Student: The target is a bacterial Rieske domain-containing protein, with this sequence: MKPKPGGAGAEGGPLPEVQLVRRRLVTASVLGCLGVNFLMFLRFFFPRALFEPKTIFNVGYPSDYGFGVDEKYKQAYRIWVVRNAEGLVAIYARCTHLGCTPNWNAAENKFKCPCHGSGYDSEGVNVEGPAPRPMDRARIELLPTGEIQVDTSVLYQFGNWDDPGSIVRV

The starting nanobody, numbered sequentially along its chain, is: QVQLVESGGGLVQPGGRLRLSCAASGFTFGRAIMQWYRQSPGTERELVAAITSNGGYTDYGDSVKGRFTISRDNAKTTVYLEMNSLKPEDTATYYCSARHDGYRYWGRGTQVTVSS

The predicted pose of the binder on its target:
Amino acid sequence: MKPKPGGAGAEGGPLPEVQLVRRRLVTASVLGCLGVNFLMFLRFFFPRALFEPKTIFNVGYPSDYGFGVDEKYKQAYRIWVVRNAEGLVAIYARCTHLGCTPNWNAAENKFKCPCHGSGYDSEGVNVEGPAPRPMDRARIELLPTGEIQVDTSVLYQFGNWDDPGSIVRV
Amino acid sequence: QVQLVESGGGLVQPGGRLRLSCAASGFTFGRAIMQWYRQSPGTERELVAAITSNGGYTDYGDSVKGRFTISRDNAKTTVYLEMNSLKPEDTATYYCSARHDGYRYWGRGTQVTVSS
């Protein structure tokens, strides 16, 4: 009677070539799983930047705008172009309360947010309701071609409305 | 005729306090954004503080946050700048500004000097 085996793999193990094939298969499976997990990890960082809305667009010529609020680009680009005595500004159409899109009410001469009743004057200054500050202005510039270009990726808060990029003077 | 007249400037020691006033006339004050700017020789004007027409929102330059307070009294058509914990770096000419219906107006300025 052989002594009771002390080590589990001391006898009766698979042939050496079968053990090697199994180790290679296990190793390849682990590396494959790690590789897939690493690629899935990397994917969380890369794909998130691929679907950004167009933020730079042309809005015509200064001669296209009379005094007041123009709504032509609100739906497509979420801006109003507003002409006042100083020039042209682009108001980003986002309520500063919780980010709803206000509507222009020409009869009241106000932007009115439907979500919680915030109101803003024709320059985007908050005058009623829960909005905590004025609406932002988007970068606006006059191109050498004479066209106006707006960039909604660059926003100017109330304290920065003197920045040259916040107005086209006409 | 639009007028903006600043007052309350002067010489004060470091750590001191001043209150500037700007008396406004010639426009609808209650519909105007009011601002304070300052300028030292050889520098560009910088925004110090701004206040919306109904007083509901204020904004400050980074170097003065927590030390300066802008306020307005629409009944007196006056805007104020309360300046606390004054530093030598605050030495400048302080200008009142109004923005109304796209027009910008400037006062003549008042000197603030912070020195030992």
């Amino acid at each position: 009677m052989k002594p009771k085996p002390g080590g589990a793999g001391a006898e009766g193990g698979p042939l050496p070539e079968v053990q090697l094939v199994r180790r290679r298969l296990v190793t390849a499976s682990v590396l494959g799983c790690l590789g897939v997990n690493f690629l899935m990890f990397l994917r969380f960082f890369f794909p998130r930047a691929l679907f950004e809305p167009k933020t730079i667009f042309n809005v015509g010529y200064p001669s296209d705008y009379g005094f007041g609020v123009d709504e032509k680009y609100k739906q497509a680009y979420r801006i109003w172009v507003v002409r006042n005595a100083e020039g042209l500004v682009a108001i980003y159409a986002r309520c500063t309360h919780l980010g709803c899109t206000p509507n222009w009410n020409a009869a009241e001469n106000k932007f009115k947010c439907p979500c919680h009743g915030s109101g803003y004057d024709s320059e985007g200054v908050n005058v009623e309701g829960p909005a905590p500050r004025p609406m932002d202005r988007a970068r606006i510039e006059l191109l050498p071609t004479g066209e106006i270009q707006v960039d909604t990726s660059v926003l100017y808060q109330f304290g920065n409305w003197d920045d040259p990029g916040s107005i086209v003077r006409v | 005729q639009v007028q903006l007249v600043e007052s309350g400037g002067g010489l004060v020691q470091p750590g001191g306090r001043l209150r500037l006033s700007c008396a406004a006339s010639g426009f609808t004050f209650g519909r105007a954004i009011m601002q304070w700017y300052r300028q030292s020789p050889g520098t560009e004007r910088e925004l110090v503080a701004a206040i919306t027409s109904n007083g509901g929102y204020t904004d400050y330059g980074d170097s003065v946050k927590g030390r300066f307070t802008i306020s307005r009294d629409n009944a007196k058509t006056t805007v104020y700048l309360e300046m606390n914990s004054l530093k030598p770096e605050d030495t400048a000419t302080y200008y009142c500004s109004a923005r109304h219906d796209g027009y910008r107006y400037w006062g003549r300025g008042t000197q603030v000097t912070v020195s030992s």

Tutor: The structures and binding effects here are model predictions, and experiments might show something different.

Student: What does Ser53Thr in the binder's CDR2 do?

Tutor: It gives a poorer predicted binder. Serine grazes the target's Val125 and Val127, and threonine adds only faint contact with Asp121 and Asn126. The extra methyl group seems to find no useful fit in this pose.

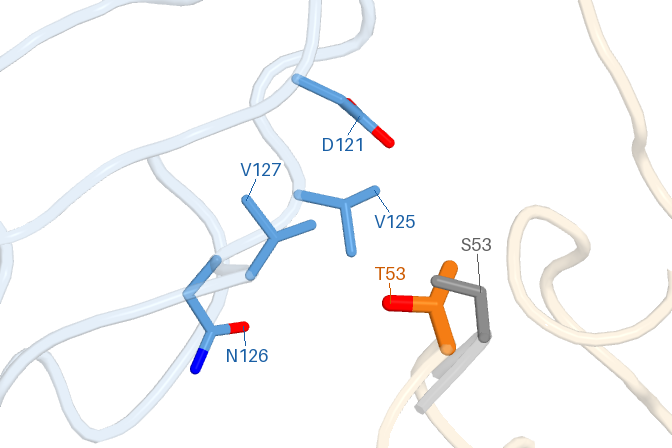
Ser53Thr near target Asp121, Val125, Asn126 and Val127, with the old side chain gray, the new one orange and target residues blue. Dashes in these pictures mark polar contacts in a single prediction; only those that persist from model to model count as bonds in the text.

Student: And Tyr103Phe, in CDR3?

Tutor: Predicted affinity is about unchanged. Either ring rests against the target's Ala85, so the hydroxyl appears dispensable. The starting design remains the incumbent.

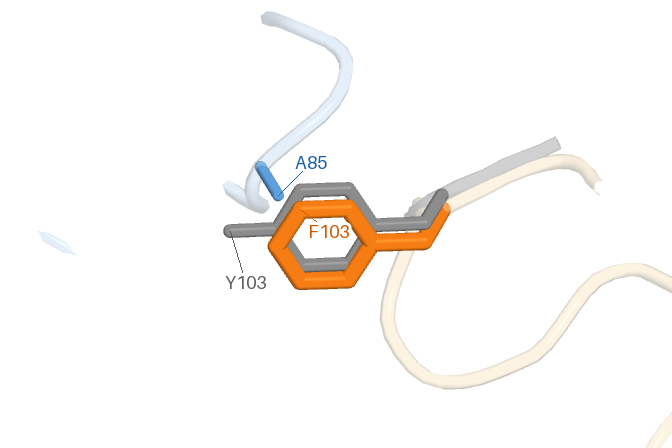
Tyr103Phe beside target Ala85.

Student: What about reversing a CDR3 charge with Asp101Arg?

Tutor: It scores level with the incumbent and is not kept. Both side chains only skim the target's Asn84, Ala85 and Glu123, and arginine forms no salt bridge with that glutamate.

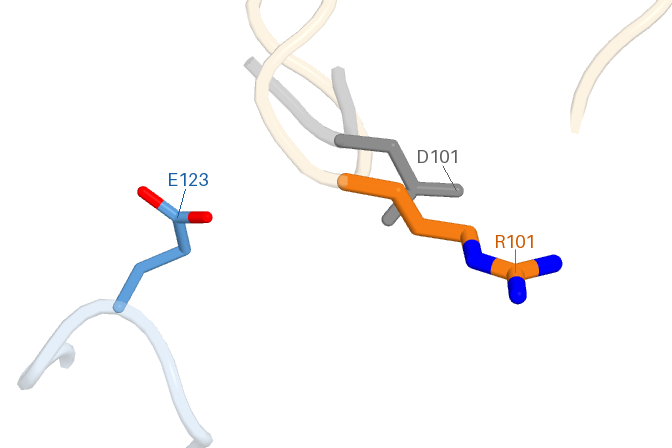
Asp101Arg near target Glu123.

Student: How does Thr52Pro in CDR2 fare?

Tutor: Predicted affinity increases, making this the incumbent. Threonine lies against the target's Val125, Pro134 and Phe158, while proline keeps only Phe158. Binder Ile33 now reaches Pro134, and binder Ser53 hydrogen-bonds to the backbone of target Asn126. Proline's rigidity may reseat the loop favorably, although the binder's Tyr57 and Asp59 lose contacts.

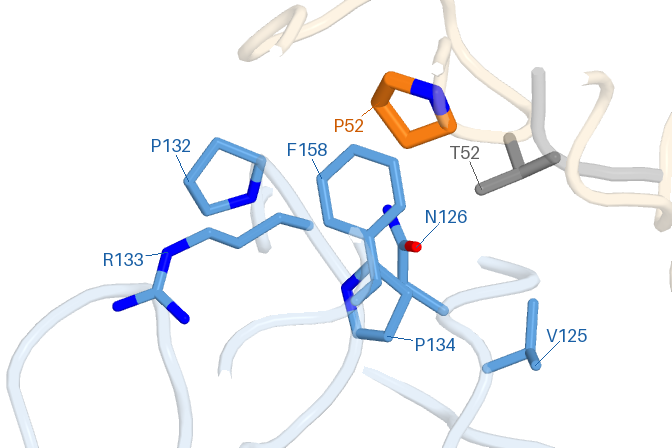
Thr52Pro among target Val125, Asn126, Pro132, Arg133, Pro134 and Phe158.

Student: What does Ser53Thr do with Pro52 in place?

Tutor: This time it makes a better predicted binder and is kept. Threonine retains serine's hydrogen bond to the backbone of target Asn126 and adds another to that residue. Proline has probably positioned it to do so, showing how a mutation's value can depend on its neighbors.

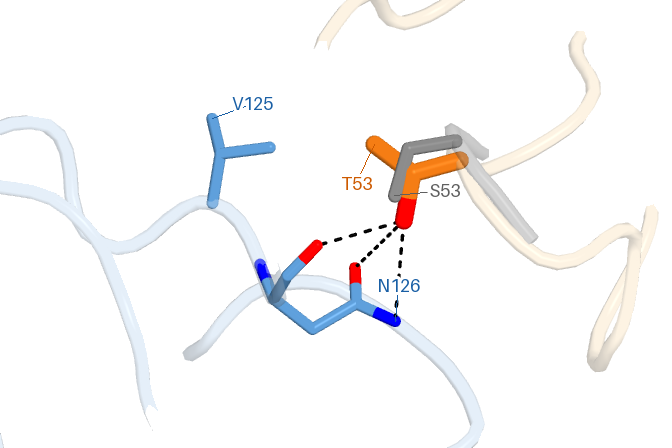
Ser53Thr beside target Val125 and Asn126.

Student: Next come Ile33Val and Gln35Lys in CDR1, with Ala50Val and Asp59Leu in CDR2.

Tutor: Together they score far below the incumbent, and the variant cannot be placed reliably on the target. Beforehand, Ile33 sits against the target's Val125, Pro134, Phe158 and Trp161, Ala50 and more faintly Gln35 meet Phe158, and Asp59 brushes Gly159. Disturbing this hydrophobic patch may be the problem, but the step cannot single out a mutation.

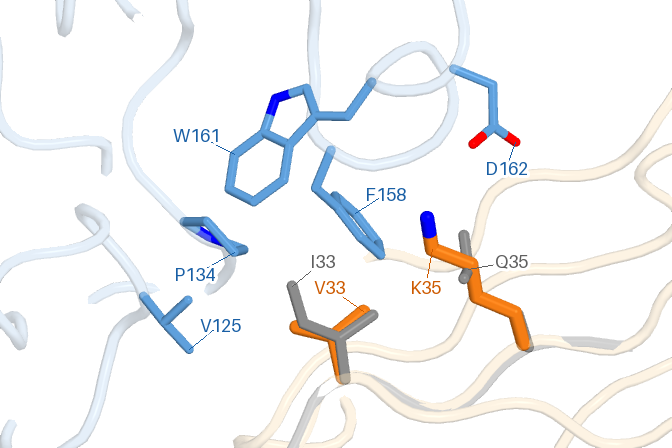
Ile33Val and Gln35Lys, overlaid on the incumbent's pose, near target Val125, Pro134, Phe158, Trp161 and Asp162.

Student: What happens with Tyr103Val?

Tutor: Predicted affinity decreases. The ring's contact with target Ala85 gives way to a glancing one with Glu86. Since phenylalanine was tolerated, valine is probably too short to cover that spot.

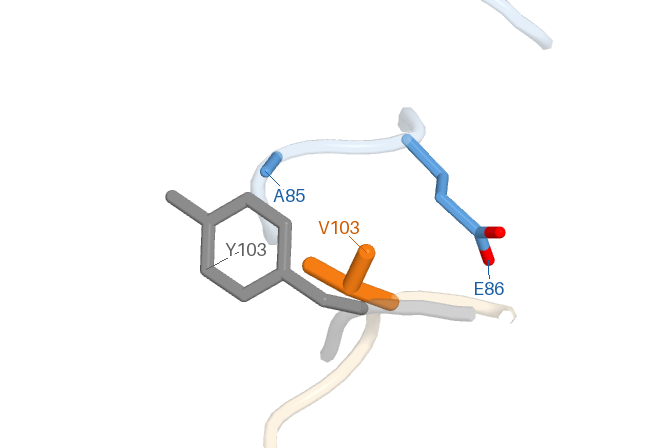
Tyr103Val near target Ala85 and Glu86.

Student: How about Arg31Met in CDR1, Ile51Val and Tyr57Phe in CDR2, and Arg104Tyr in CDR3?

Tutor: That combination is a poorer predicted binder. Position 31 still meets the target's Val127, 51 still grazes Phe158, and 57 keeps its contacts with Pro132 and Arg133. Tyr104, however, cannot replace arginine's salt bridge to target Asp162, and binder Arg99 switches from Asp162 to Glu123. Losing both bridges to Asp162 is a plausible cost, though not an isolated one.

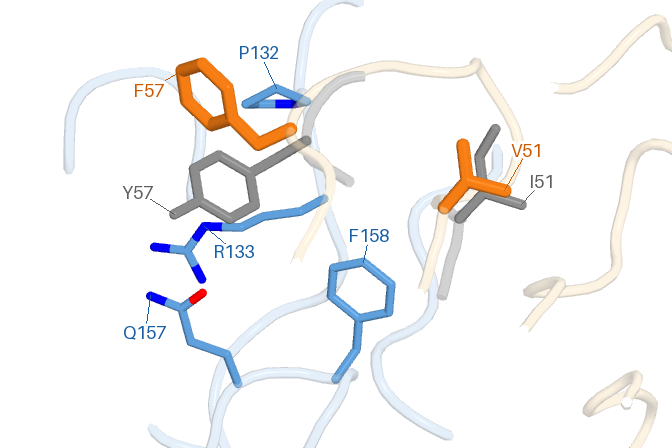
Tyr57Phe and Ile51Val near target Pro132, Arg133, Gln157 and Phe158.

Student: And Arg31Lys, Ile33Leu, Asp59Ser and Tyr103Val together?

Tutor: They score above the incumbent, and all four carry forward. Lys31 keeps contact with the target's Val127, despite the like charge of nearby Lys110. Leu33 holds Val125 and Phe158 but gives up Pro134 and Trp161, Ser59 gains Phe158, and Val103 just reaches Glu123.

In CDR3, Arg99 trades target Asp162 for Glu123, Arg104 pairs with Glu86, and the backbone of Asp101 hydrogen-bonds to Asp121. These gains may outweigh hydrogen bonds lost from binder Asn54 and Tyr57. No single mutation earns the credit, and Tyr103Val alone was unfavorable.

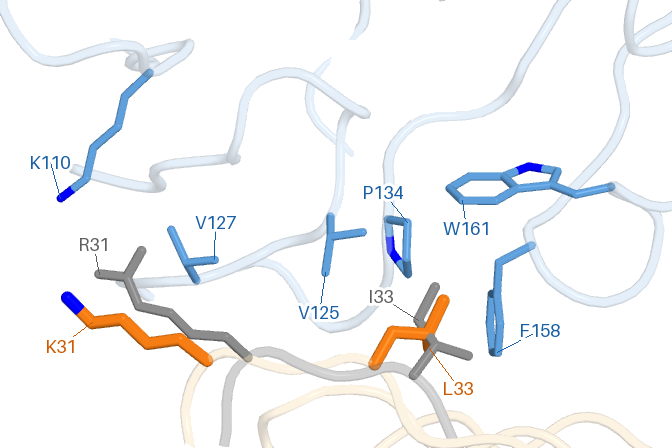
Ile33Leu and Arg31Lys near target Lys110, Val125, Val127, Pro134, Phe158 and Trp161.

Student: What does Arg99Tyr in CDR3 do?

Tutor: Predicted affinity decreases sharply, and no dependable binding arrangement emerges. Arginine bridges the target's Glu86 and Glu123 and leans on Trp161. A neutral ring cannot make those salt bridges, which seem to matter more than any repulsion from target Arg137.

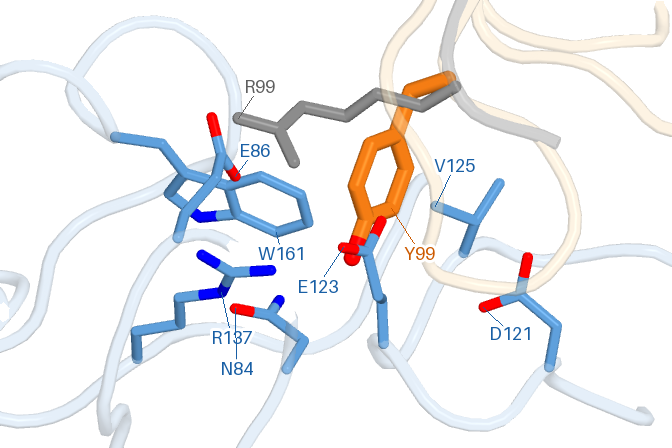
Arg99Tyr, overlaid on the incumbent's pose, among target Asn84, Glu86, Asp121, Glu123, Val125, Arg137 and Trp161.

Student: What about Leu33Ile, Asn54Pro, Arg99Phe and Val103Gly?

Tutor: The result is a much poorer predicted binder, with its placement too uncertain to read new contacts. The mutations alter Leu33 against the target's Val125 and Phe158, Asn54 with its hydrogen bond to the Ala131 backbone, and the peripheral Val103. Arg99 again becomes a neutral ring, which could be enough, though the others may contribute.

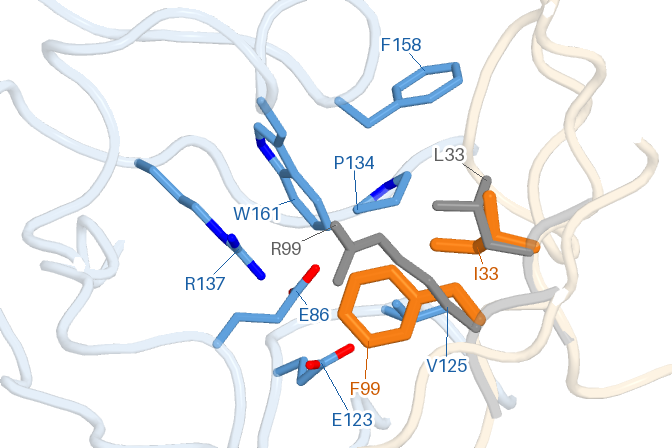
Arg99Phe and Leu33Ile, overlaid on the incumbent's pose, near target Glu86, Glu123, Val125, Pro134, Arg137, Phe158 and Trp161.

Student: How does Ala50Val do by itself?

Tutor: It scores far below the incumbent. Valine still meets target Phe158, but binder Pro52 loses contact with Arg133, and binder Asp101 loses its hydrogen bond to Asp121. The branched side chain probably needs more room than Phe158 allows, nudging the binder away. It may also have hurt the earlier combination containing it.

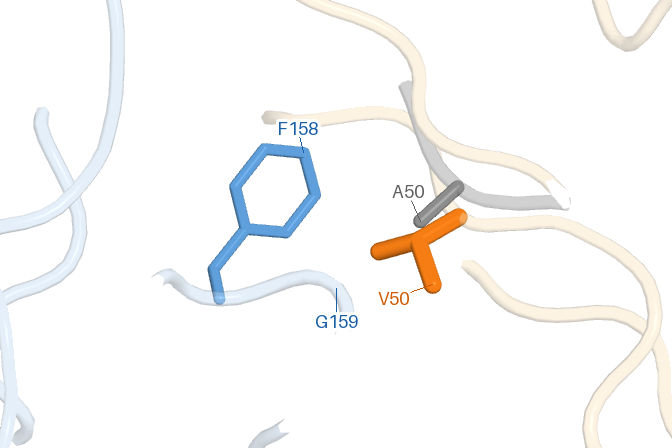
Ala50Val beside target Phe158 and Gly159.

Student: And Asn54Asp, in CDR2?

Tutor: Predicted affinity holds roughly steady, so the incumbent stays. Asparagine's hydrogen bond to the backbone of target Ala131 disappears, leaving light contact with Asn126, Ala131 and Pro132. That bond apparently contributes little.

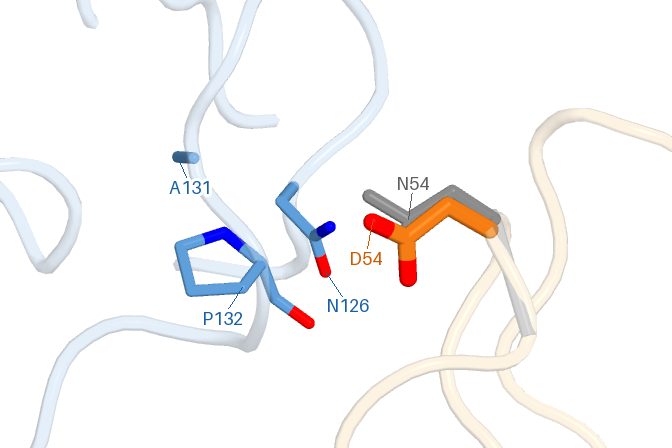
Asn54Asp near target Asn126, Ala131 and Pro132.

Student: What does Thr58Leu change in the same loop?

Tutor: It scores about the same and is not kept. Both residues lie at the fringe of target Phe158. Binder Tyr57 regains a backbone hydrogen bond to target Pro132 while binder Thr53 loses one to Asn126, perhaps an even trade.

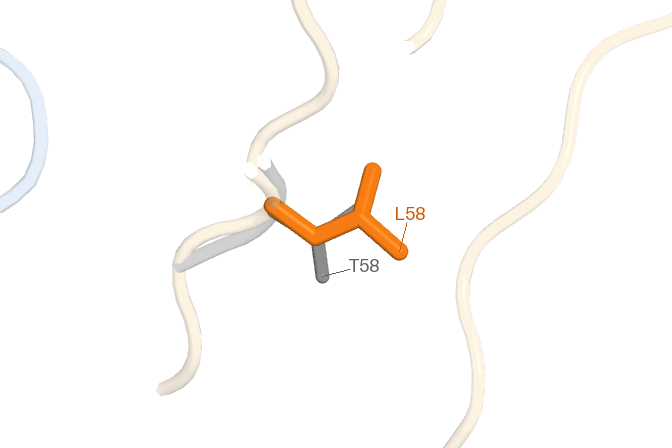
Thr58Leu, with no target residue close enough to be drawn.

Student: How does Gly102His in CDR3 fare?

Tutor: It makes a far poorer predicted binder. Glycine sits lightly by the target's Asn84, Asp121, Ser122 and Glu123. Histidine presses against the last two and hydrogen-bonds to Ser122, but binder Asp101 loses its bond to Asp121, and binder Arg104 shifts from Glu86 to Asp162. Despite the added contacts, a side chain here seems to displace the loop.

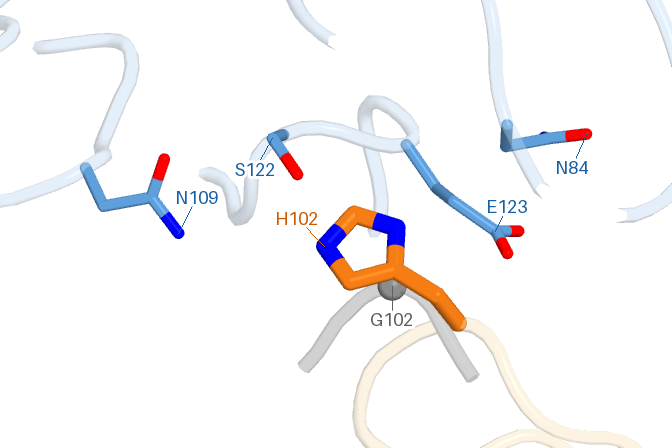
Gly102His among target Asn84, Asn109, Ser122 and Glu123.

Student: And Gly102Lys?

Tutor: Predicted affinity decreases steeply, with no trustworthy fit to the target. Lysine might seem suited to the target's nearby Asp121 and Glu123, but both replacements suggest that this position needs glycine's small size or backbone freedom.

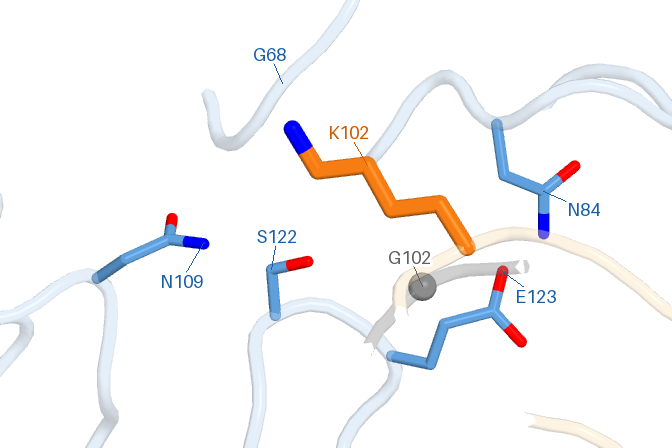
Gly102Lys near target Gly68, Asn84, Asn109, Ser122 and Glu123.

Student: Which design is best overall?

Tutor: The one carrying Arg31Lys, Ile33Leu, Thr52Pro, Ser53Thr, Asp59Ser and Tyr103Val. It is a far better predicted binder than the start, with a confidently modelled interface. Its sequence is: QVQLVESGGGLVQPGGRLRLSCAASGFTFGKALMQWYRQSPGTERELVAAIPTNGGYTSYGDSVKGRFTISRDNAKTTVYLEMNSLKPEDTATYYCSARHDGVRYWGRGTQVTVSS

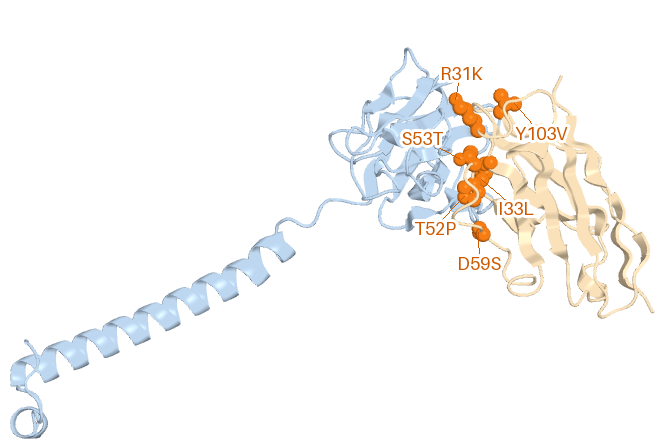
The final complex, with the target pale blue, the binder pale orange and side chains that differ from the start as orange spheres.

Student: So what does this target want from a binder?

Tutor: The predictions favor a close, mostly hydrophobic fit around the target's Phe158, supplied by binder Leu33, a small Ala50, Pro52, Tyr57 and Ser59, with Leu33 also covering Val125. Once Pro52 is present, they favor threonine at 53 for hydrogen bonding to target Asn126.

In CDR3, they favor arginine at 99 to pair with the target's Glu86 and Glu123, probably supported by Arg104, and glycine at 102. Binder positions 54, 58 and 101 each tolerate the one substitution tried. What they disfavor is added bulk at 50 or 102 and a neutral ring in place of Arg99.